The target is a response regulatory domain-containing protein from Bacteria candidate phyla.

Target sequence: MHNPPLILVADDDIGFQEILATKLKRSGFLVAEAHNGKEAVEKAVNLTPDLILCDINMPGETGTEVVLDLMKGNETKGIKVLLITSMDNPWPAIKEKNENFAKEIGATDFINKSTDLDSVIEKVKEVIK

Starting minibinder sequence: SREEFRRFFDLAEEFVREVANDEEVEARVRESRREFERADDEETLFFIMLSALRFIIEWARRQ

Modelled complex:
């Protein structure tokens, strides 16, 4: 693990990315930035970040496709990924289909983009520990 | 969109053939593809994709 930990933020929204990166740096993290999925995979390989915050809705390669690419490599499949979604309310459909999966998604692998940034920082601290 | 979800499953099948080469992963991805083909609403498609992805992640990390 890097010291301090290195967070890769992958998002094509420059404004959101700048705000999130500033908050992460003030919380004591090193931050790298990627603006599309291809860049995210390249930087994940080259930098081996401790956590990737990855937007699902990126042009070209989506966040879920980035995760698939990362699972192909022994050096990258262990990197923790938090996916950021702007989907307004997928939760009722997910709960109806699979209660256990819905509980785990809410707890560990996803952040809704409308969540306040202090909550995002707390989730990052929880995952990276 | 359905097209983006379909592309995910195409890539997941490629992952199975070229990287995983494992009956458990292959069966799960095939099942998820069938569910995807039957589903009509975006929330359900999203759930199917995420469920498959989570399975792949957990499998890959066990290797």
């Amino acid at each position: 693990m890097h010291n301090p930990p290195l967070i890769l933020v992958a998002d094509d929204d420059i404004g959101f990315q700048e705000i999130l990166a500033t908050k992460l740096k003030r919380s004591g993290f090193l931050v790298a930035e990627a603006h599309n999925g291809k860049e995210a995979v390249e930087k994940a390989v080259n930098l081996t970040p401790d956590l990737i915050l990855c937007d699902i809705n990126m042009p070209g390669e989506t966040g879920t496709e980035v995760v698939l690419d990362l699972m192909k490599g022994n050096e990258t499949k262990g990197i923790k990924v938090l996916l950021i979604t702007s989907m307004d309310n997928p939760w009722p459909a997910i709960k109806e289909k699979n209660e256990n999966f819905a509980k785990e998604i809410g707890a560990t692998d996803f952040i809704n983009k409308s969540t306040d940034l202090d909550s995002v920082i707390e989730k990052v601290k929880e995952v990276i520990k | 969109s359905r097209e983006e979800f379909r592309r995910f499953f195409d890539l997941a099948e490629e992952f199975v053939r070229e990287v995983a080469n494992d009956e458990e992963v292959e069966a799960r991805v095939r099942e998820s593809r069938r569910e995807f083909e039957r589903a009509d609403d975006e929330e359900t498609l999203f759930f199917i994709m995420l469920s498959a992805l989570r399975f792949i992640i957990e499998w890959a990390r066990r290797q």

All structures and outcomes here are computed predictions, not laboratory measurements.

## Step 1: Ile48

Suppose the binder carries p.Ile48Leu in helix 3. Is it predicted to bind more poorly? No, about as well as before. Neither side chain keeps a steady hold on the target, which probably explains the tolerance. The starting design remains the template, the best design so far.

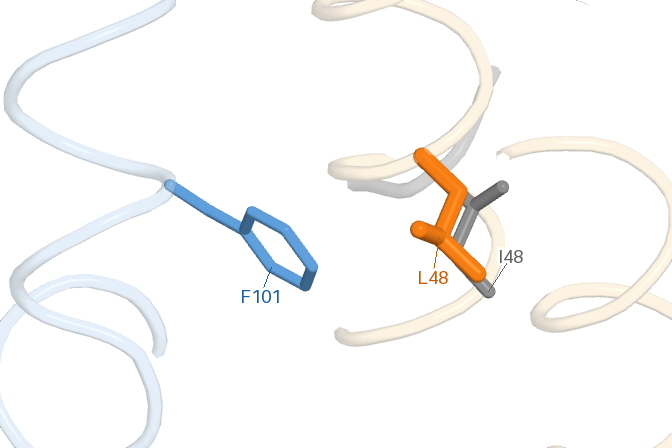
Binder substitution p.Ile48Leu near target Phe101, with the old side chain gray, the new one orange and the target blue. Each close-up shows one of several predicted models, with close polar atoms joined by dashes; only those that persist from model to model count as bonds in the text.

## Step 2: Arg61

Is the p.Arg61Ala variant predicted to bind more strongly? No, far more weakly. This helix 3 arginine hydrogen-bonds to the backbone of target Lys77 and Ile79. Alanine's side chain cannot, which may be why the binder has no reliable placement.

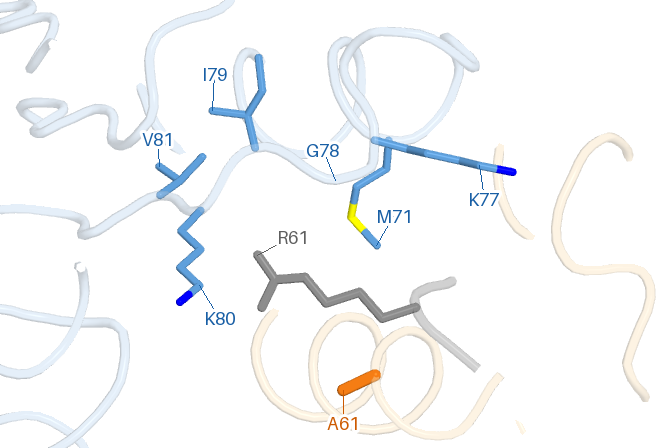
p.Arg61Ala near target Lys77, Gly78 and Ile79.

## Step 3: Leu53

Tighter or looser binding after p.Leu53Phe? Much looser, by prediction. Leu53, in helix 3, rests against target Thr64, Val67 and Leu68. With phenylalanine no convincing complex emerges, suggesting that the ring is too bulky for this helical surface.

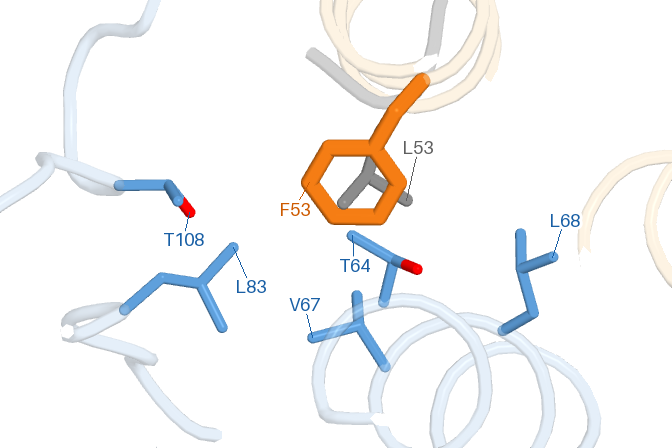
p.Leu53Phe beside target Thr64, Val67 and Leu68.

## Step 4: Thr44

Does p.Thr44Gln compromise recognition of the target? Yes, predicted recognition suffers. Thr44, early in helix 3, only grazes target Lys97, yet glutamine leaves the binder's position uncertain. So faint a contact does not explain the loss.

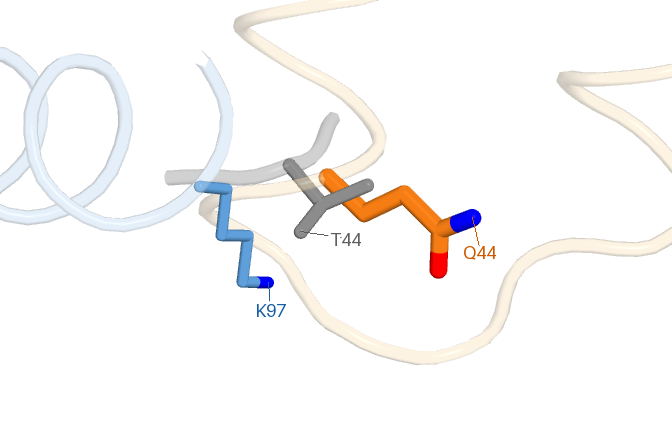
p.Thr44Gln near target Lys97.

## Step 5: Arg61

Is p.Arg61Glu an improvement over the template? No, predicted binding is far worse, with no dependable arrangement of the chains. Glutamate cannot donate arginine's hydrogen bonds to target Lys77 and Ile79, and its charge probably suits their backbone oxygens poorly.

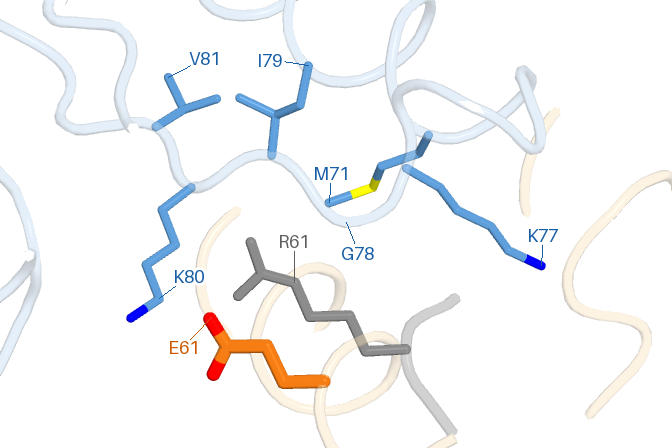
p.Arg61Glu near target Lys77, Ile79 and Lys80.

## Step 6: Phe47

Suppose helix 3 carries p.Phe47Met. Is a poorer binder expected? Yes, a poorer one. Phenylalanine lies against target Ile94, Asn98 and Phe101, while methionine keeps only Ile94. Binder Ile57 also loses target Met71, and binder Ala60 and Arg61 lose their hydrogen bonds to target Lys77, suggesting that the helix shifts.

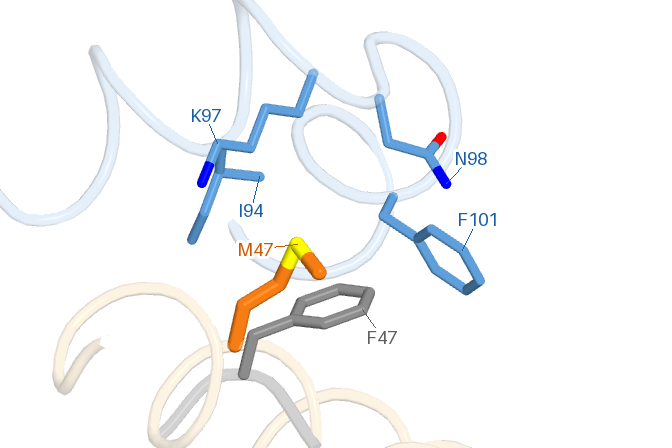
p.Phe47Met among target Ile94, Asn98 and Phe101.

## Step 7: Phe47

Is the p.Phe47Ile variant predicted to bind more strongly? No, it appears comparable, and Phe47 stays. Isoleucine retains target Ile94 and Phe101 and trades Asn98 for Lys97. A ring seems unnecessary, and a branched chain may fill this space better than flexible methionine.

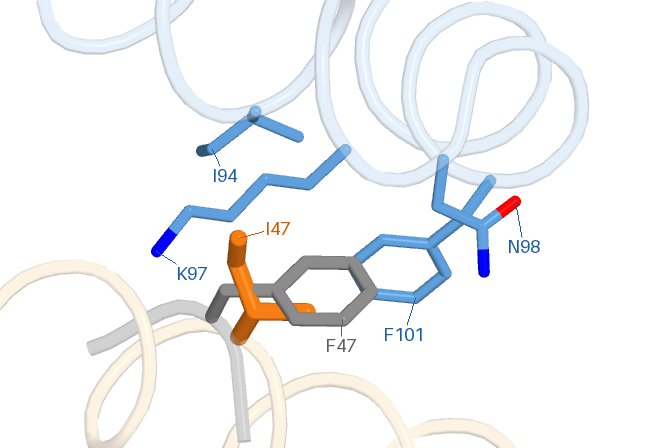
p.Phe47Ile among target Ile94, Lys97 and Phe101.

## Step 8: Leu50

Tighter or looser binding after p.Leu50Phe? Looser, as modelled. This helix 3 leucine meets target Phe101 and Phe110. The new ring keeps Phe110 but exchanges Phe101 for Leu83. Both side chains are hydrophobic, so shape is the likely difficulty.

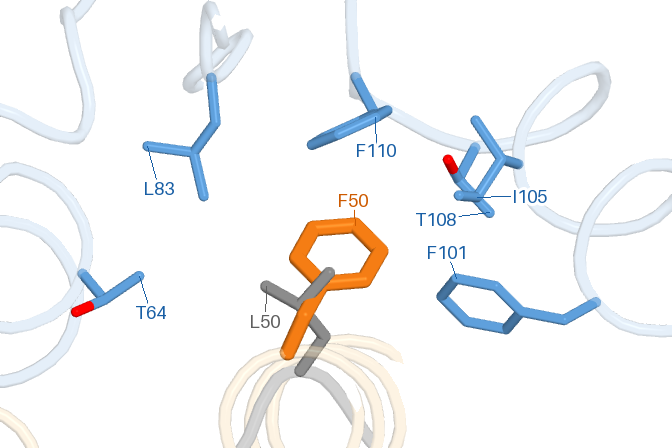
p.Leu50Phe among target Leu83, Phe101 and Phe110.

## Step 9: Phe8

Does p.Phe8Val compromise recognition? Yes, severely in the prediction, which no longer places the binder with confidence. Phe8 extends from helix 1 to cover target Thr64 and Leu68, and valine is probably too short to do so.

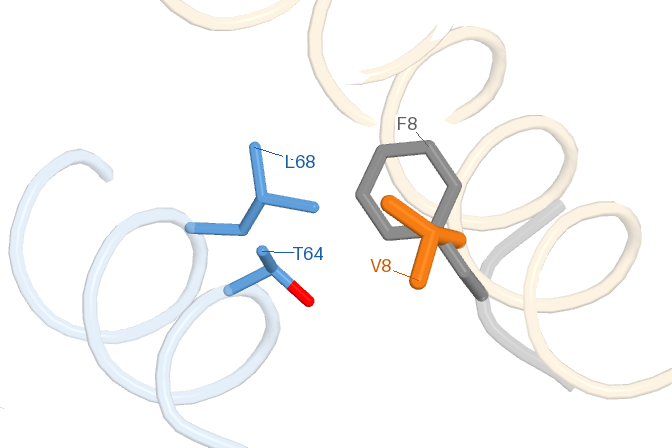
p.Phe8Val beside target Thr64 and Leu68.

## Step 10: Phe46

Does p.Phe46Val improve on the template? No, it is a large setback for predicted binding. The helix 3 ring nestles against target Ile56, Met87 and Pro90. Valine yields no trustworthy complex, plausibly because it leaves this hydrophobic patch underfilled.

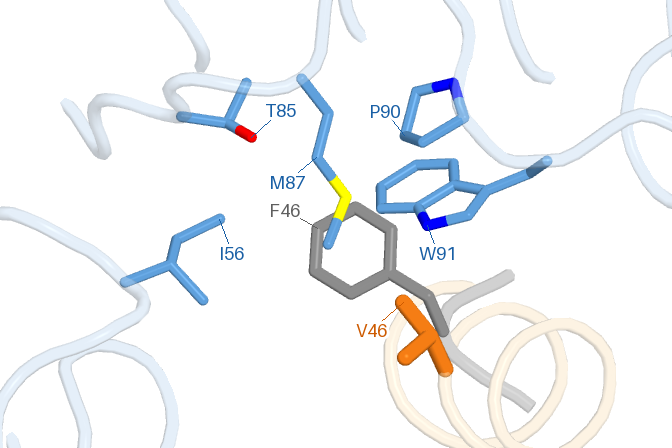
p.Phe46Val among target Ile56, Met87 and Pro90.

## Step 11: Glu43

Suppose p.Glu43Pro is present. Is predicted binding poorer? Yes, it is. Glutamate touches target Pro90 and Ala93, whereas proline meets Met87 and Ile94. Farther along, binder Ala60 loses target Met71, and both it and binder Arg61 lose hydrogen bonds to target Lys77. A rigid proline near its start may reposition helix 3.

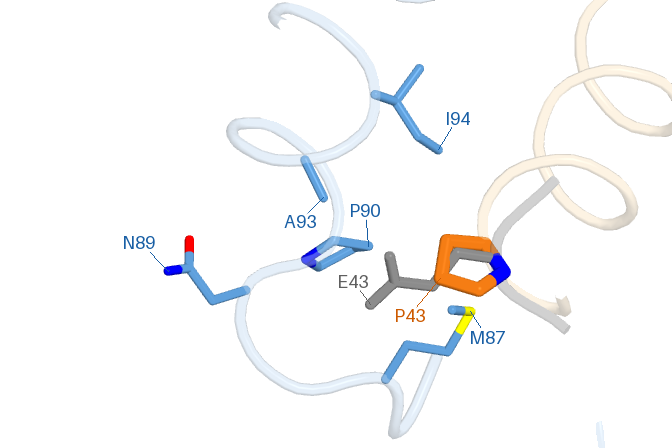
p.Glu43Pro near target Met87, Pro90, Ala93 and Ile94.

## Step 12: Glu58

Is the p.Glu58Asn variant predicted to bind more strongly? Yes, and it becomes the template. Glu58 in helix 3 sits close to the similarly negative target Glu104. Neutral asparagine makes no lasting contact, so the gain probably comes from relieving repulsion.

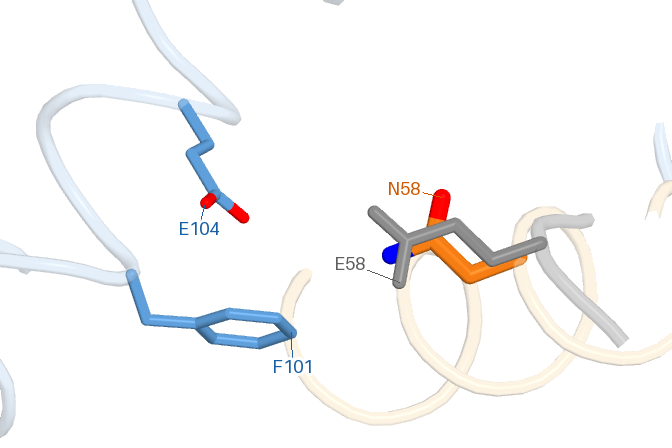
p.Glu58Asn near target Phe101 and Glu104.

## Step 13: Ala60

Tighter or looser binding after p.Ala60Leu? Far looser, the prediction says. Late in helix 3, Ala60 touches target Met71 while its backbone hydrogen-bonds to target Lys77. Leucine gives no clear docking position, likely because this close approach leaves little room.

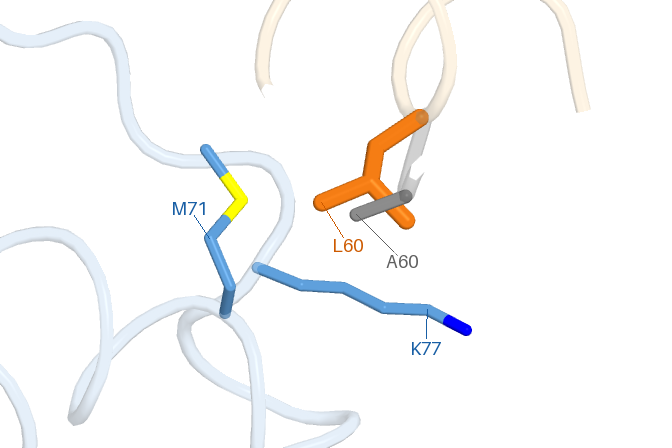
p.Ala60Leu beside target Met71 and Lys77.

## Step 14: Ile57

Does p.Ile57Val compromise recognition? No, predicted recognition improves, and the substitution joins the template. In helix 3, isoleucine contacts target Val67 and Met71, while valine keeps only Met71. The smaller side chain may ease crowding, though the contacts alone do not explain the gain.

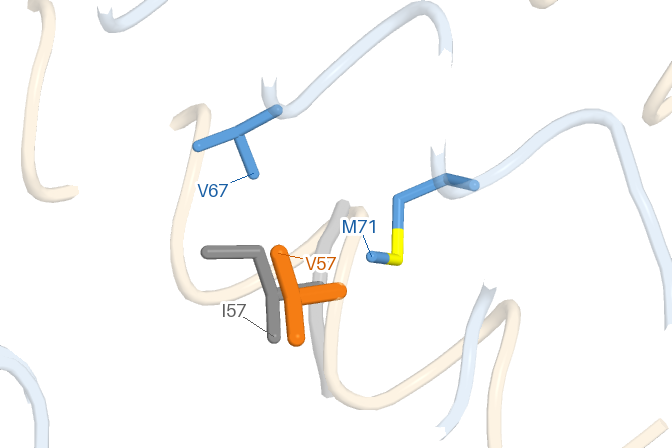
p.Ile57Val beside target Val67 and Met71.

## Step 15: Leu11

Is p.Leu11Arg an improvement over the template? Yes, predicted binding improves, and the substitution is kept. Leucine in helix 1 merely leans on target Glu65. Arginine preserves that contact and forms salt bridges with target Glu61, Glu65 and Asp69. These apparently outweigh its closeness to positive target Lys72 and the loss of binder Phe46's contact with target Pro90.

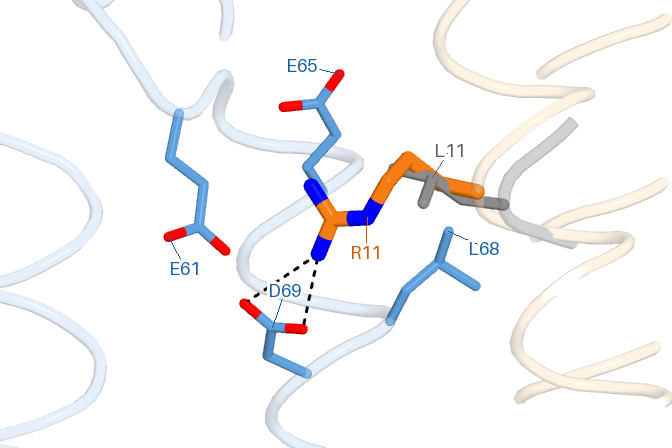
p.Leu11Arg among target Glu61, Glu65 and Asp69.

## Step 16: Arg61

Suppose the template gains p.Arg61Ser. Is a poorer binder expected? Yes, a poorer one. Arginine bonds to the backbone of target Lys77 and Ile79 and now also touches Ala107. Serine, presumably too short, holds none of these, and binder Ala60 loses its hydrogen bond to target Lys77.

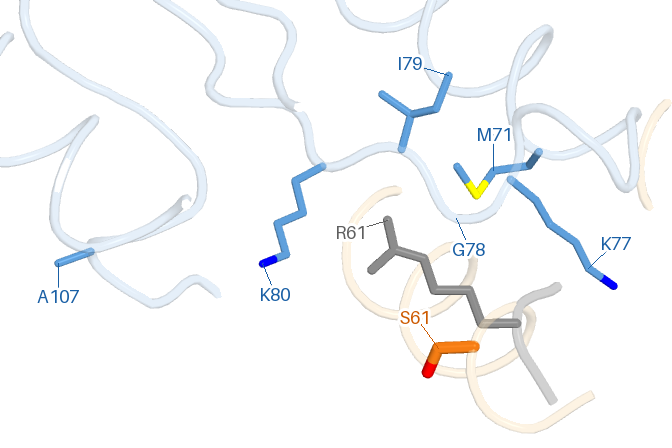
p.Arg61Ser near target Lys77, Ile79 and Ala107.

## Step 17: Thr44

Is the p.Thr44Glu variant predicted to bind more strongly? No, it appears comparable, and Thr44 stays. Neither residue steadily engages the target. Elsewhere, binder Arg7 gains packing against target Glu65, while binder Phe46 loses target Thr85. Why glutamate is tolerated when glutamine is not is unclear, though the templates differ.

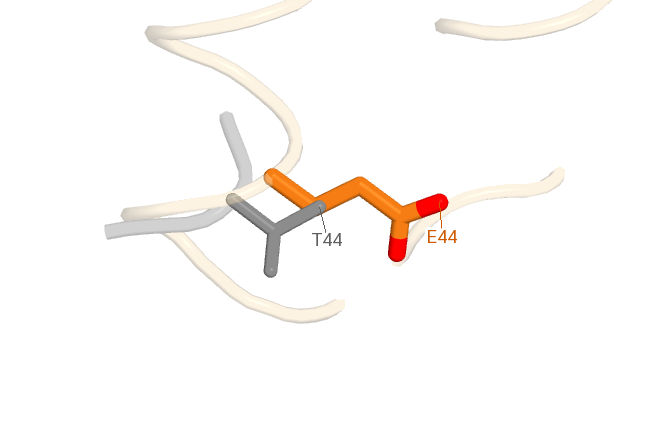
p.Thr44Glu, with no target residue close enough to draw.

## Step 18: Arg54

Tighter or looser binding after p.Arg54Ser? Neither, really, by prediction, so Arg54 stays in helix 3. Both residues hydrogen-bond to the backbone of target Glu104. Serine gives up target Phe101 but settles against Glu104 and Ile105, which may compensate.

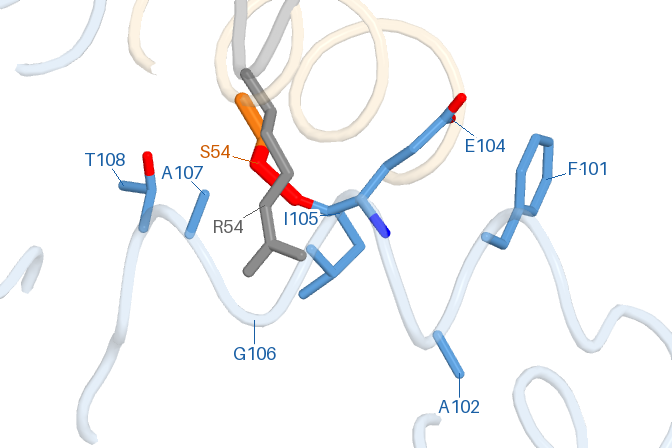
p.Arg54Ser near target Phe101, Glu104 and Ile105.

## Step 19: Ala12

Does p.Ala12Gln compromise recognition? Yes, predicted recognition falls sharply. Either residue at this helix 1 position only brushes target Leu68, so the contacts offer no explanation. Glutamine might crowd the binder's own helices.

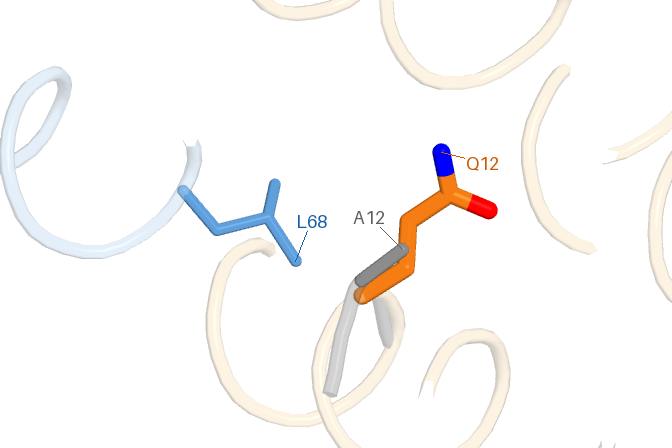
p.Ala12Gln near target Leu68.

## What the predictions favor

The best design combines p.Leu11Arg, p.Ile57Val and p.Glu58Asn. It is predicted to bind far better than the starting design, with a confidently modelled interface.

Final sequence: SREEFRRFFDRAEEFVREVANDEEVEARVRESRREFERADDEETLFFIMLSALRFIVNWARRQ

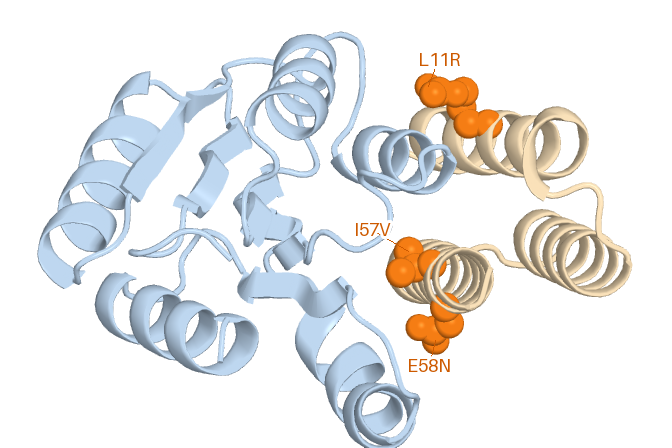
The final complex, with the target pale blue, the binder pale orange and the substituted side chains as orange spheres.

The predictions favor a closely fitted hydrophobic face. Binder Phe8 and Leu53 cover the target helix around Thr64 and Leu68, binder Phe46 meets target Ile56 and Met87, and binder Leu50 meets target Phe110. Among the residues tried, large rings suit binder positions 8 and 46, leucine suits 50 and 53, and phenylalanine or isoleucine suits 47. Smaller side chains fare better at 57 (valine) and at 12 and 60 (alanine).

Around that face, the predictions favor arginine at binder position 11 for the target's acidic Glu61, Glu65 and Asp69, arginine at 61 for the backbone of target Lys77 and Ile79, and a neutral residue at 58, where glutamate lies near target Glu104. Binder positions 48 and 54 tolerate the substitutions tried.

They disfavor shrinking the binder's rings at 8 and 46, adding bulk at 12, 50, 53 or 60, and replacing Arg61, as well as proline at 43, glutamine at 44 and methionine at 47.